# Mutating a nanobody against a bacterial HNH domain-containing protein

Our target was a bacterial HNH domain-containing protein.

Target sequence: MANSWGIPKHIEDAVLERNLCCVYCGKKFGTERANKKSWEHIINDIRITTLSNIALCCVGCNASKGNKDLATWLHSENARKRGVTTETIADVIKVALDS

Starting nanobody, numbered sequentially along the chain: QWQLVESGGGLVQAGGSLRLSCTASGRGGRILLDGWYRQTAGNEREWVAFIFNTGEAHYADSVKGRFTISRDNAKNTVYLQMNSLKPEDTAVYYCAREVYNFERNQYDVYWGQGTPVTVSS

Every structure and binding effect here was predicted by computer, and none was measured.

## 1. F50Y+Y107W

Let's begin with two enlarged aromatic residues. In CDR2, the binder's F50 lay against the target's R18 and L51. In CDR3, Y107 covered target residues I43, I48, T50, S52 and N53.

The mutant was predicted to bind far less tightly than the parent, meaning the best design so far, and was dropped. It could not be placed reliably on the target. The added bulk may have crowded either site, but we could not separate the two mutations.

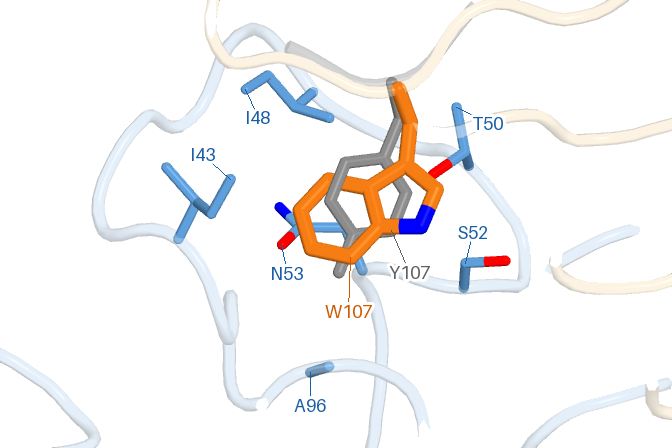
Y107W, with the old side chain gray, the new one orange, and target residues including I43, I48 and T50 blue. Dashes in these pictures mark polar contacts in a single prediction; only those that persist from model to model count as bonds in the text.

## 2. F52E+F102Y

The binder's F52, in CDR2, rested on the target's R18, D91 and V92, while F102 in CDR3 only grazed target S99.

F52E+F102Y: essentially no change in predicted binding, so the parent stayed. Y102 settled against S99, whereas E52 lost the ring's packing and put a negative charge near D91. The binder's E44 and E56 also lost their packing on target M1 and D91, respectively. A gain at one site may have offset losses elsewhere.

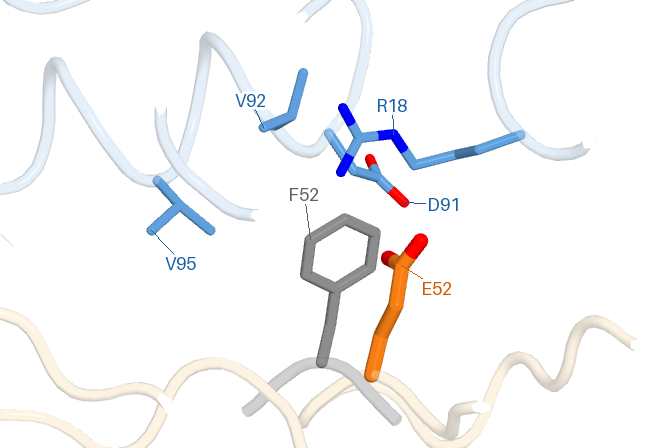
F52E beside target residues R18, D91, V92 and V95.

## 3. D108E

This mutation lengthened an acidic CDR3 side chain that had no consistent contact with the target.

Of the two, parent and mutant, neither was predicted to be the better binder, and the parent was kept. E108 made no lasting contact either, which probably explained the tie. Elsewhere, binder H58 gained a hydrogen bond to target E17, and binder D61 no longer sat near that like charge.

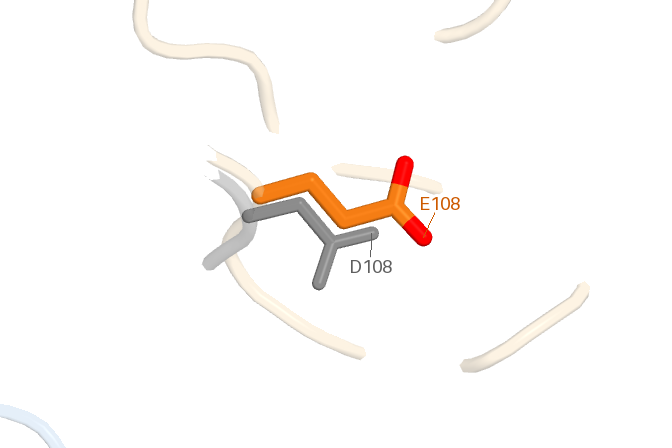
D108E, with no target residue close enough to be drawn.

## 4. H58Q

Back in CDR2, the binder's H58 leaned on the target's R18. Glutamine replaced its ring with a flexible, polar side chain.

The modelled complex held together far less tightly than the parent's, and the mutation was discarded. No dependable binding arrangement emerged. The contact with R18 did not by itself explain so large a loss.

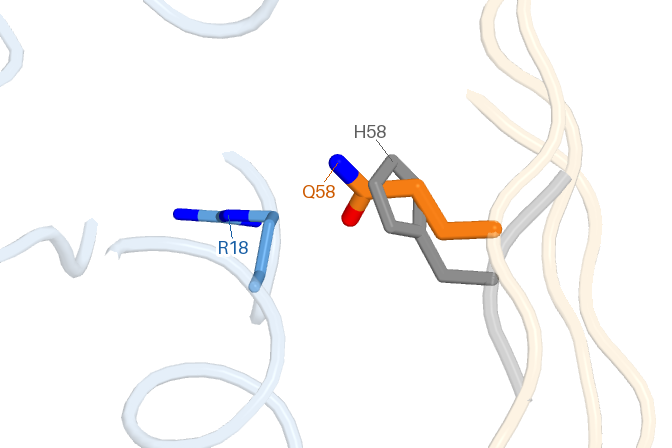
H58Q next to the target's R18.

## 5. L32I

In CDR1, L32 touched the target's S52 and V95. Isoleucine moved the side chain's branch point closer to the backbone.

L32I: about the same computed binding, and the parent remained. I32 reached the same target residues, although binder E56 stopped packing on target D91. This spot seemed to accept either shape of hydrophobic side chain.

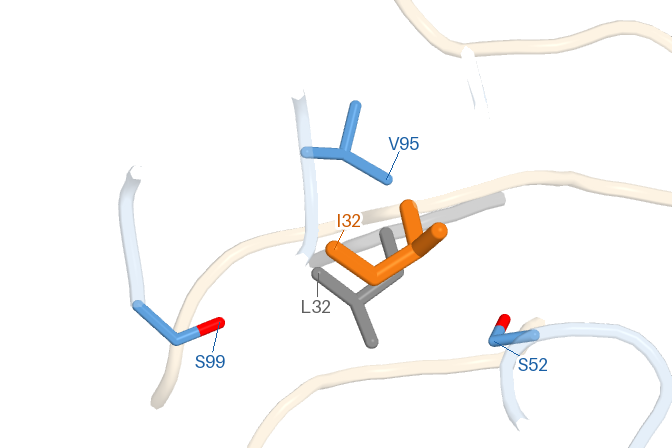
L32I with target residues S52, V95 and S99.

## 6. Y107F

Here the binder's Y107 lost only its hydroxyl group. Recall that this tyrosine lay across the target's I43, I48, T50, S52 and N53.

Of the two, the better predicted binder was the parent, which stayed. The mutant's position on the target was uncertain, so we had no contacts to explain the loss. An aromatic ring alone was apparently not enough for this patch.

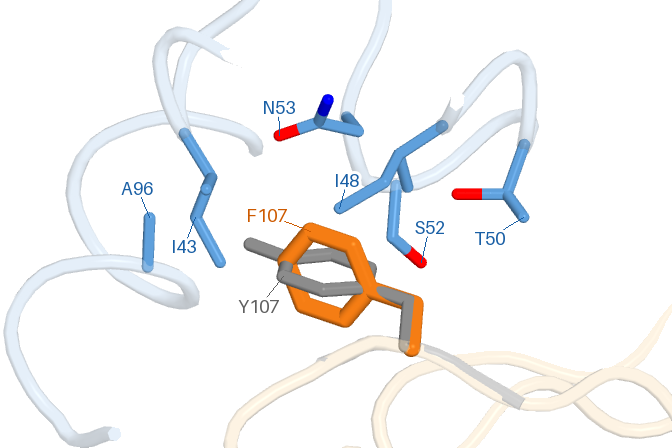
Y107F among target residues I43, I48, T50, S52 and N53.

## 7. Q106T

One position earlier in CDR3, Q106 just brushed the target's I48. Threonine was shorter and branched near the backbone.

The Q106T mutant was predicted to bind more tightly, and it became the parent. T106 made only glancing contact with target I43 and I48, too little to explain the gain. Perhaps its branching helped steady the loop.

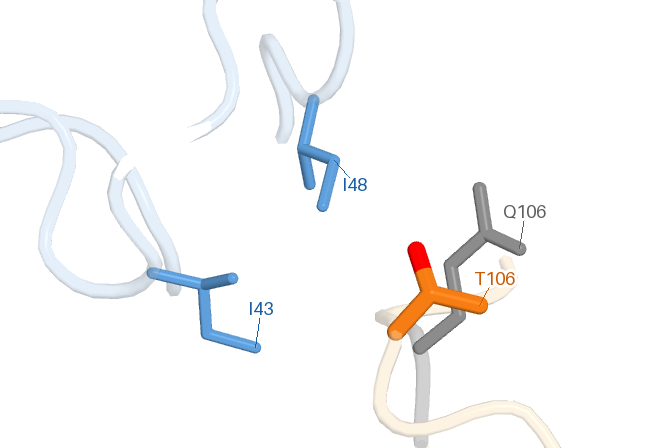
Q106T near the target's I43 and I48.

## 8. F52R

Next, a long, positively charged arginine replaced the binder's F52, the ring resting on target R18, D91 and V92.

F52R: a far worse binder in the prediction, and it was not kept. The model found no convincing placement for it. You might have expected a salt bridge with D91, but R18 was also close, so charge repulsion and a poor fit against the hydrophobic V92 were plausible causes.

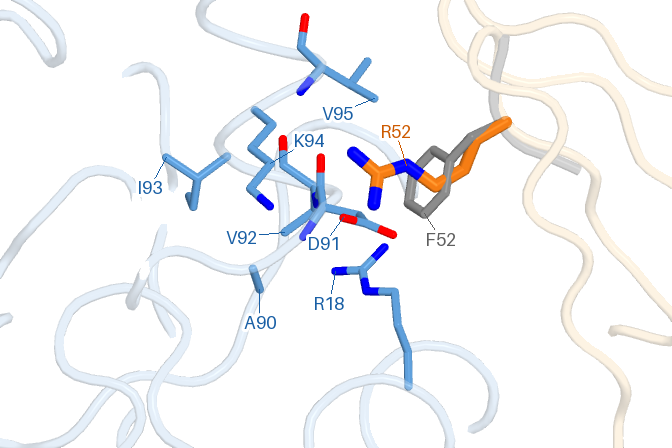
F52R laid onto the parent's pose, with target residues including R18, D91, V92 and V95.

## 9. Y100R

Another aromatic residue became arginine, this time in CDR3, where Y100 had only skimmed the target's I43.

Between parent and mutant, the better predicted binder was the mutant, so Y100R was carried forward alongside Q106T. R100 lightly touched target I43 and A96 and formed no salt bridge. Those contacts left the gain unexplained, though a charged side chain may have suited the edge of the interface.

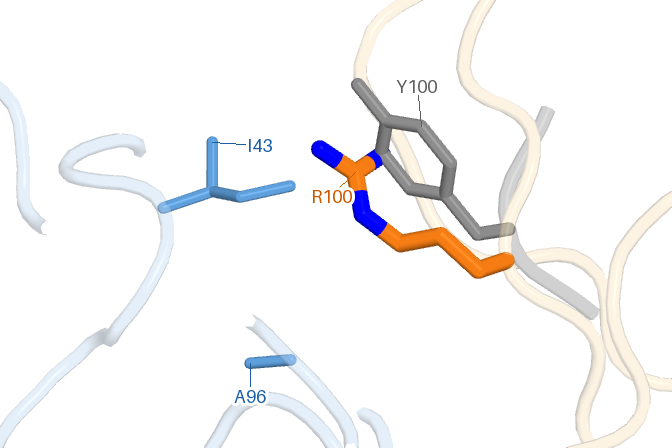
Y100R beside target residues I43 and A96.

## 10. E98N

The binder's E98, in CDR3, packed against the target's T50 and L51. It also hydrogen-bonded to the backbone of L51 and S52 and to the S52 side chain. Asparagine was shorter and uncharged.

The mutant complex was computed to be less tight, so the parent stood. Of those contacts, N98 retained only the bond to the S52 side chain. Binder W47 and F50 lost contact with target H10 and A14, respectively, while binder E44 picked up target K9. A carboxylate is a good acceptor for backbone NH groups, and losing that hold on the loop was the likely cost.

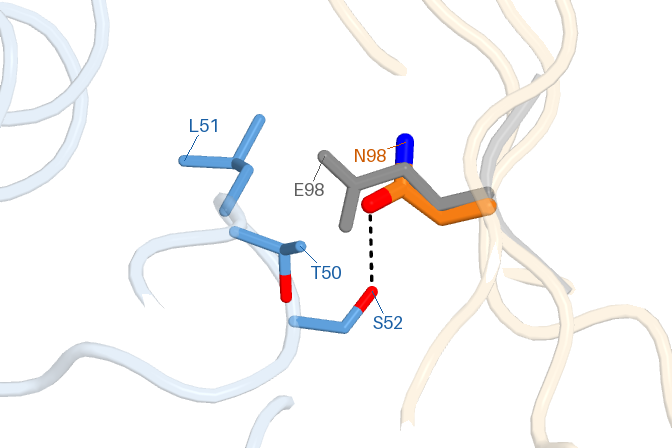
E98N at the target's T50, L51 and S52.

## 11. N53T+Y107I

The binder's own N53, in CDR2, scarcely reached target V95. Its Y107, in this parent, lay on the target's I43, T50, S52 and N53.

N53T+Y107I: a better predicted binder, and our new parent. I107 kept the tyrosine's partners and added target I48. T53 still only brushed V95, but neighbouring T54 now packed against target D91 and hydrogen-bonded to it. Binder E56 also met D91, while F50 lost target A14. A snugger fit among the target's isoleucines could have helped, as could the CDR2 contacts, so neither mutation earned the credit alone.

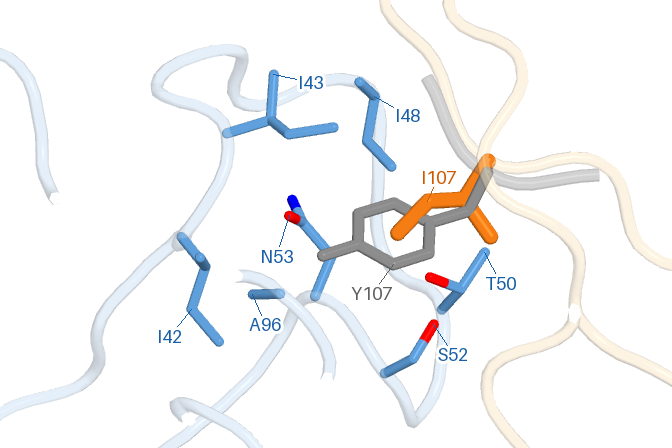
Y107I with target residues including I43, I48, T50, S52 and N53.

## 12. E56N

In CDR2, E56 sat against the target's D91, putting like charges together. Asparagine removed the binder's charge there.

Of the two designs, neither came out ahead in predicted binding, and the parent was retained. N56 hydrogen-bonded to D91, but binder T54 lost both its bond and its packing there. The mutant seemed to have traded one way of holding D91 for another.

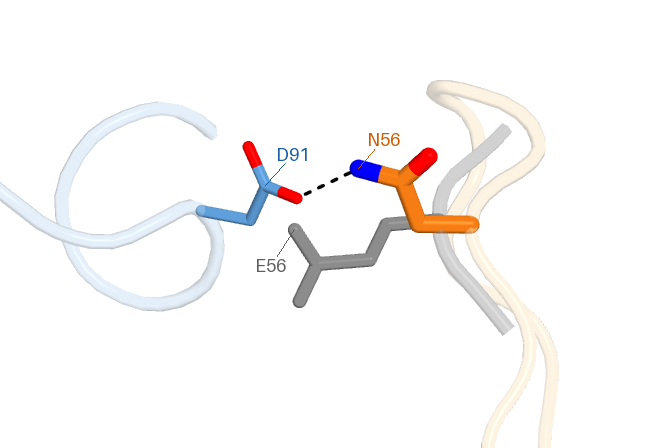
E56N next to the target's D91.

## 13. H58T

The binder's H58, still lying against target R18, now became a small, branched threonine.

This mutant was predicted to bind about as tightly as the parent, which stayed. T58 touched both E17 and R18 on the target. So the histidine ring appeared dispensable, although the contacts did not reveal why threonine was tolerated when glutamine was not.

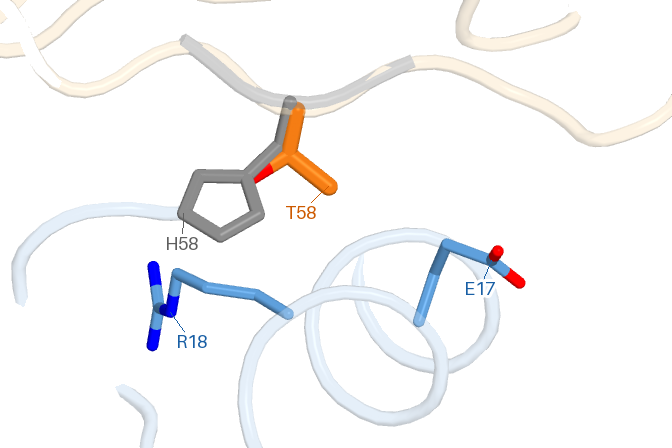
H58T beside target residues E17 and R18.

## 14. F52Y+E98T

By now the binder's F52 contacted target R18, D91, V92 and V95, and its E98 hydrogen-bonded to target T50 as well as L51 and S52. This mutant added a hydroxyl to the ring and replaced the acid with threonine.

F52Y+E98T: a far worse binder by computation, with no trustworthy pose, and it was set aside. Given E98N, the missing carboxylate was a reasonable suspect, but the tyrosine could also have contributed.

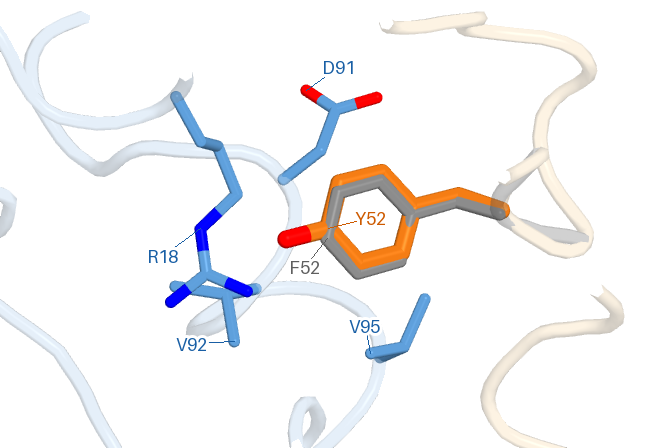
F52Y laid onto the parent's pose, near target residues R18, D91, V92 and V95.

## 15. E98M+F102N

Both mutations fell in CDR3. Methionine offered roughly the reach of E98, which held the target's T50, L51 and S52, but no charge. F102 had no persistent target contact in this parent.

Of the two, the parent was by far the better predicted binder, and it remained. The mutant had no well-defined position on the target. Methionine probably could not replace the hydrogen bonds, although an effect of F102N on the loop could not be excluded.

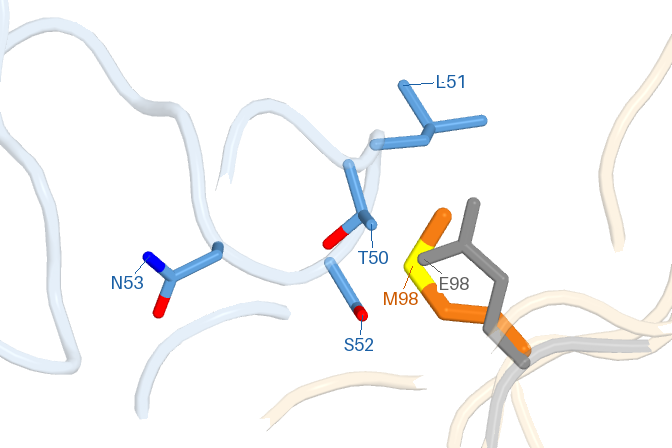
E98M laid onto the parent's pose, with target residues T50, L51, S52 and N53.

## 16. R30K

Over in CDR1, R30 lay against the target's D98 and hydrogen-bonded to its backbone. Lysine kept the positive charge in a smaller group.

The modelled complex was about as tight as the parent's, and the parent was kept. K30 bonded instead to the backbone of target V95 and L97, while binder F102 gained contact with target D98. Either basic residue seemed able to find a carbonyl near the end of the target chain.

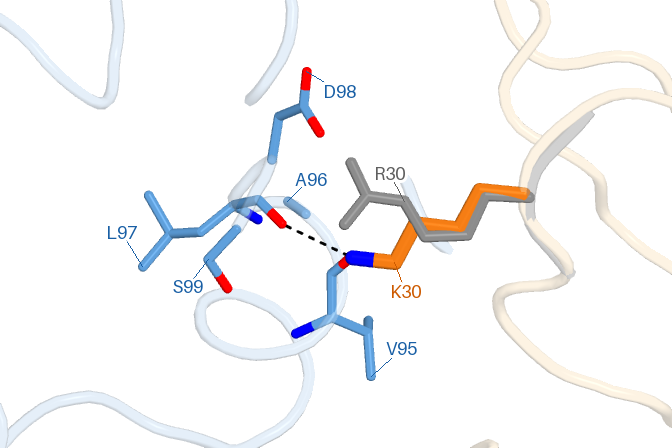
R30K alongside target residues V95 through S99.

## 17. E98T+V109S

The binder's E98 bonded to the target loop at T50, L51 and S52, and V109, also in CDR3, rested on T50. Both became small hydroxyl-bearing residues.

E98T+V109S: a far worse predicted binder, so neither mutation was kept. No reliable pose was obtained. Both mutants containing E98T had now fared badly, which pointed toward the lost glutamate without isolating it. Serine may also have weakened the packing on T50.

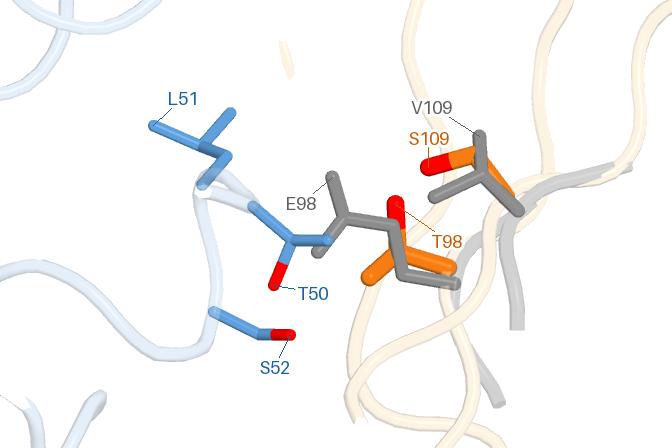
E98T+V109S laid onto the parent's pose, by the target's T50, L51 and S52.

## 18. E98D

What about changing only the length? Aspartate shortened the binder's E98 by one carbon at its contact with target T50, L51 and S52.

Neither design was the better binder in the prediction, so the parent stayed. The aspartate packed against S52 and bonded to its backbone and side chain, but gave up T50 and L51. Binder R30 also lost its backbone bond to target D98. Set beside E98N, this suggested that the carboxylate mattered more than the full reach.

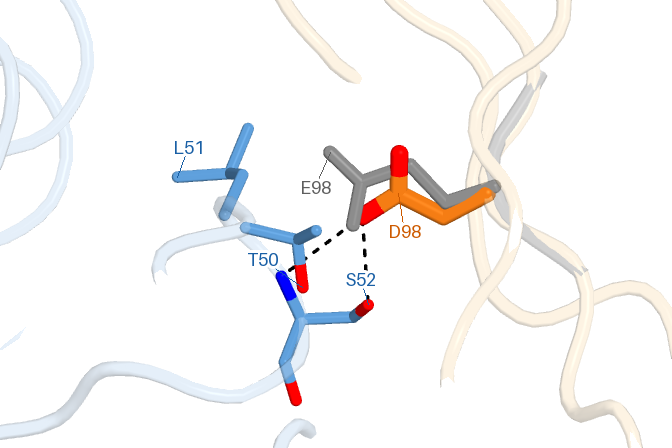
E98D with target residues T50, L51 and S52.

## 19. F52W

Tryptophan put a larger ring in place of the binder's F52, which touched target R18, D91, V92 and V95.

The mutant was expected to bind about as tightly as the parent and did not replace it. W52 kept R18, V92 and V95, but packing on D91 was lost from binder positions 52, 54 and 56, along with the T54 hydrogen bond. The site apparently had room for the larger ring, with no net benefit.

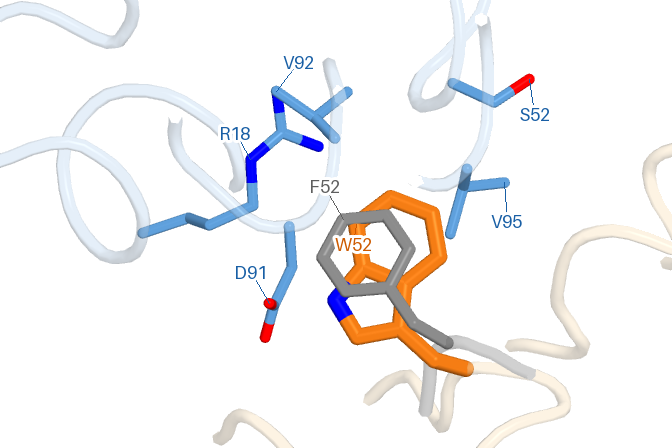
F52W among target residues R18, S52, D91, V92 and V95.

## The overall best design

The top-ranked design carried N53T+Y100R+Q106T+Y107I. It was predicted to bind far better than the starting nanobody, and its interface was modelled with confidence.

Final sequence: QWQLVESGGGLVQAGGSLRLSCTASGRGGRILLDGWYRQTAGNEREWVAFIFTTGEAHYADSVKGRFTISRDNAKNTVYLQMNSLKPEDTAVYYCAREVRNFERNTIDVYWGQGTPVTVSS

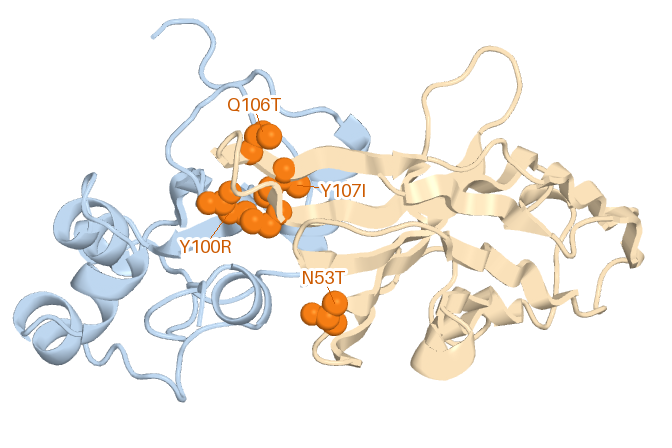
The whole final complex, with the target pale blue, the binder pale orange and the side chains that differ from the start as orange spheres.

So what did this target want? Most consistently, the predictions favored an acid at binder position 98, facing the target loop from T50 to S52. Binder L32, L33 and V109 supplied hydrophobic packing around that loop. The favored design had isoleucine at 107, against target I43 and I48, together with threonine at 53. Threonine at 106 and arginine at 100 each improved predicted binding from the periphery, and R100 ended up resting on target I43.

Along the target's helices, binder Y37, W47 and F50 provided aromatic packing, and K64 formed a salt bridge with target E17, though none was tested alone. Binder T54 hydrogen-bonded to target D91. There was some freedom in the binder too: phenylalanine or tryptophan at 52, histidine or threonine at 58, and arginine or lysine at 30.

The predictions argued against arginine at 52, glutamine at 58, phenylalanine at 107 and the pair F50Y+Y107W. They also disfavored every mutant that removed the acid at 98, although only asparagine was tested there by itself.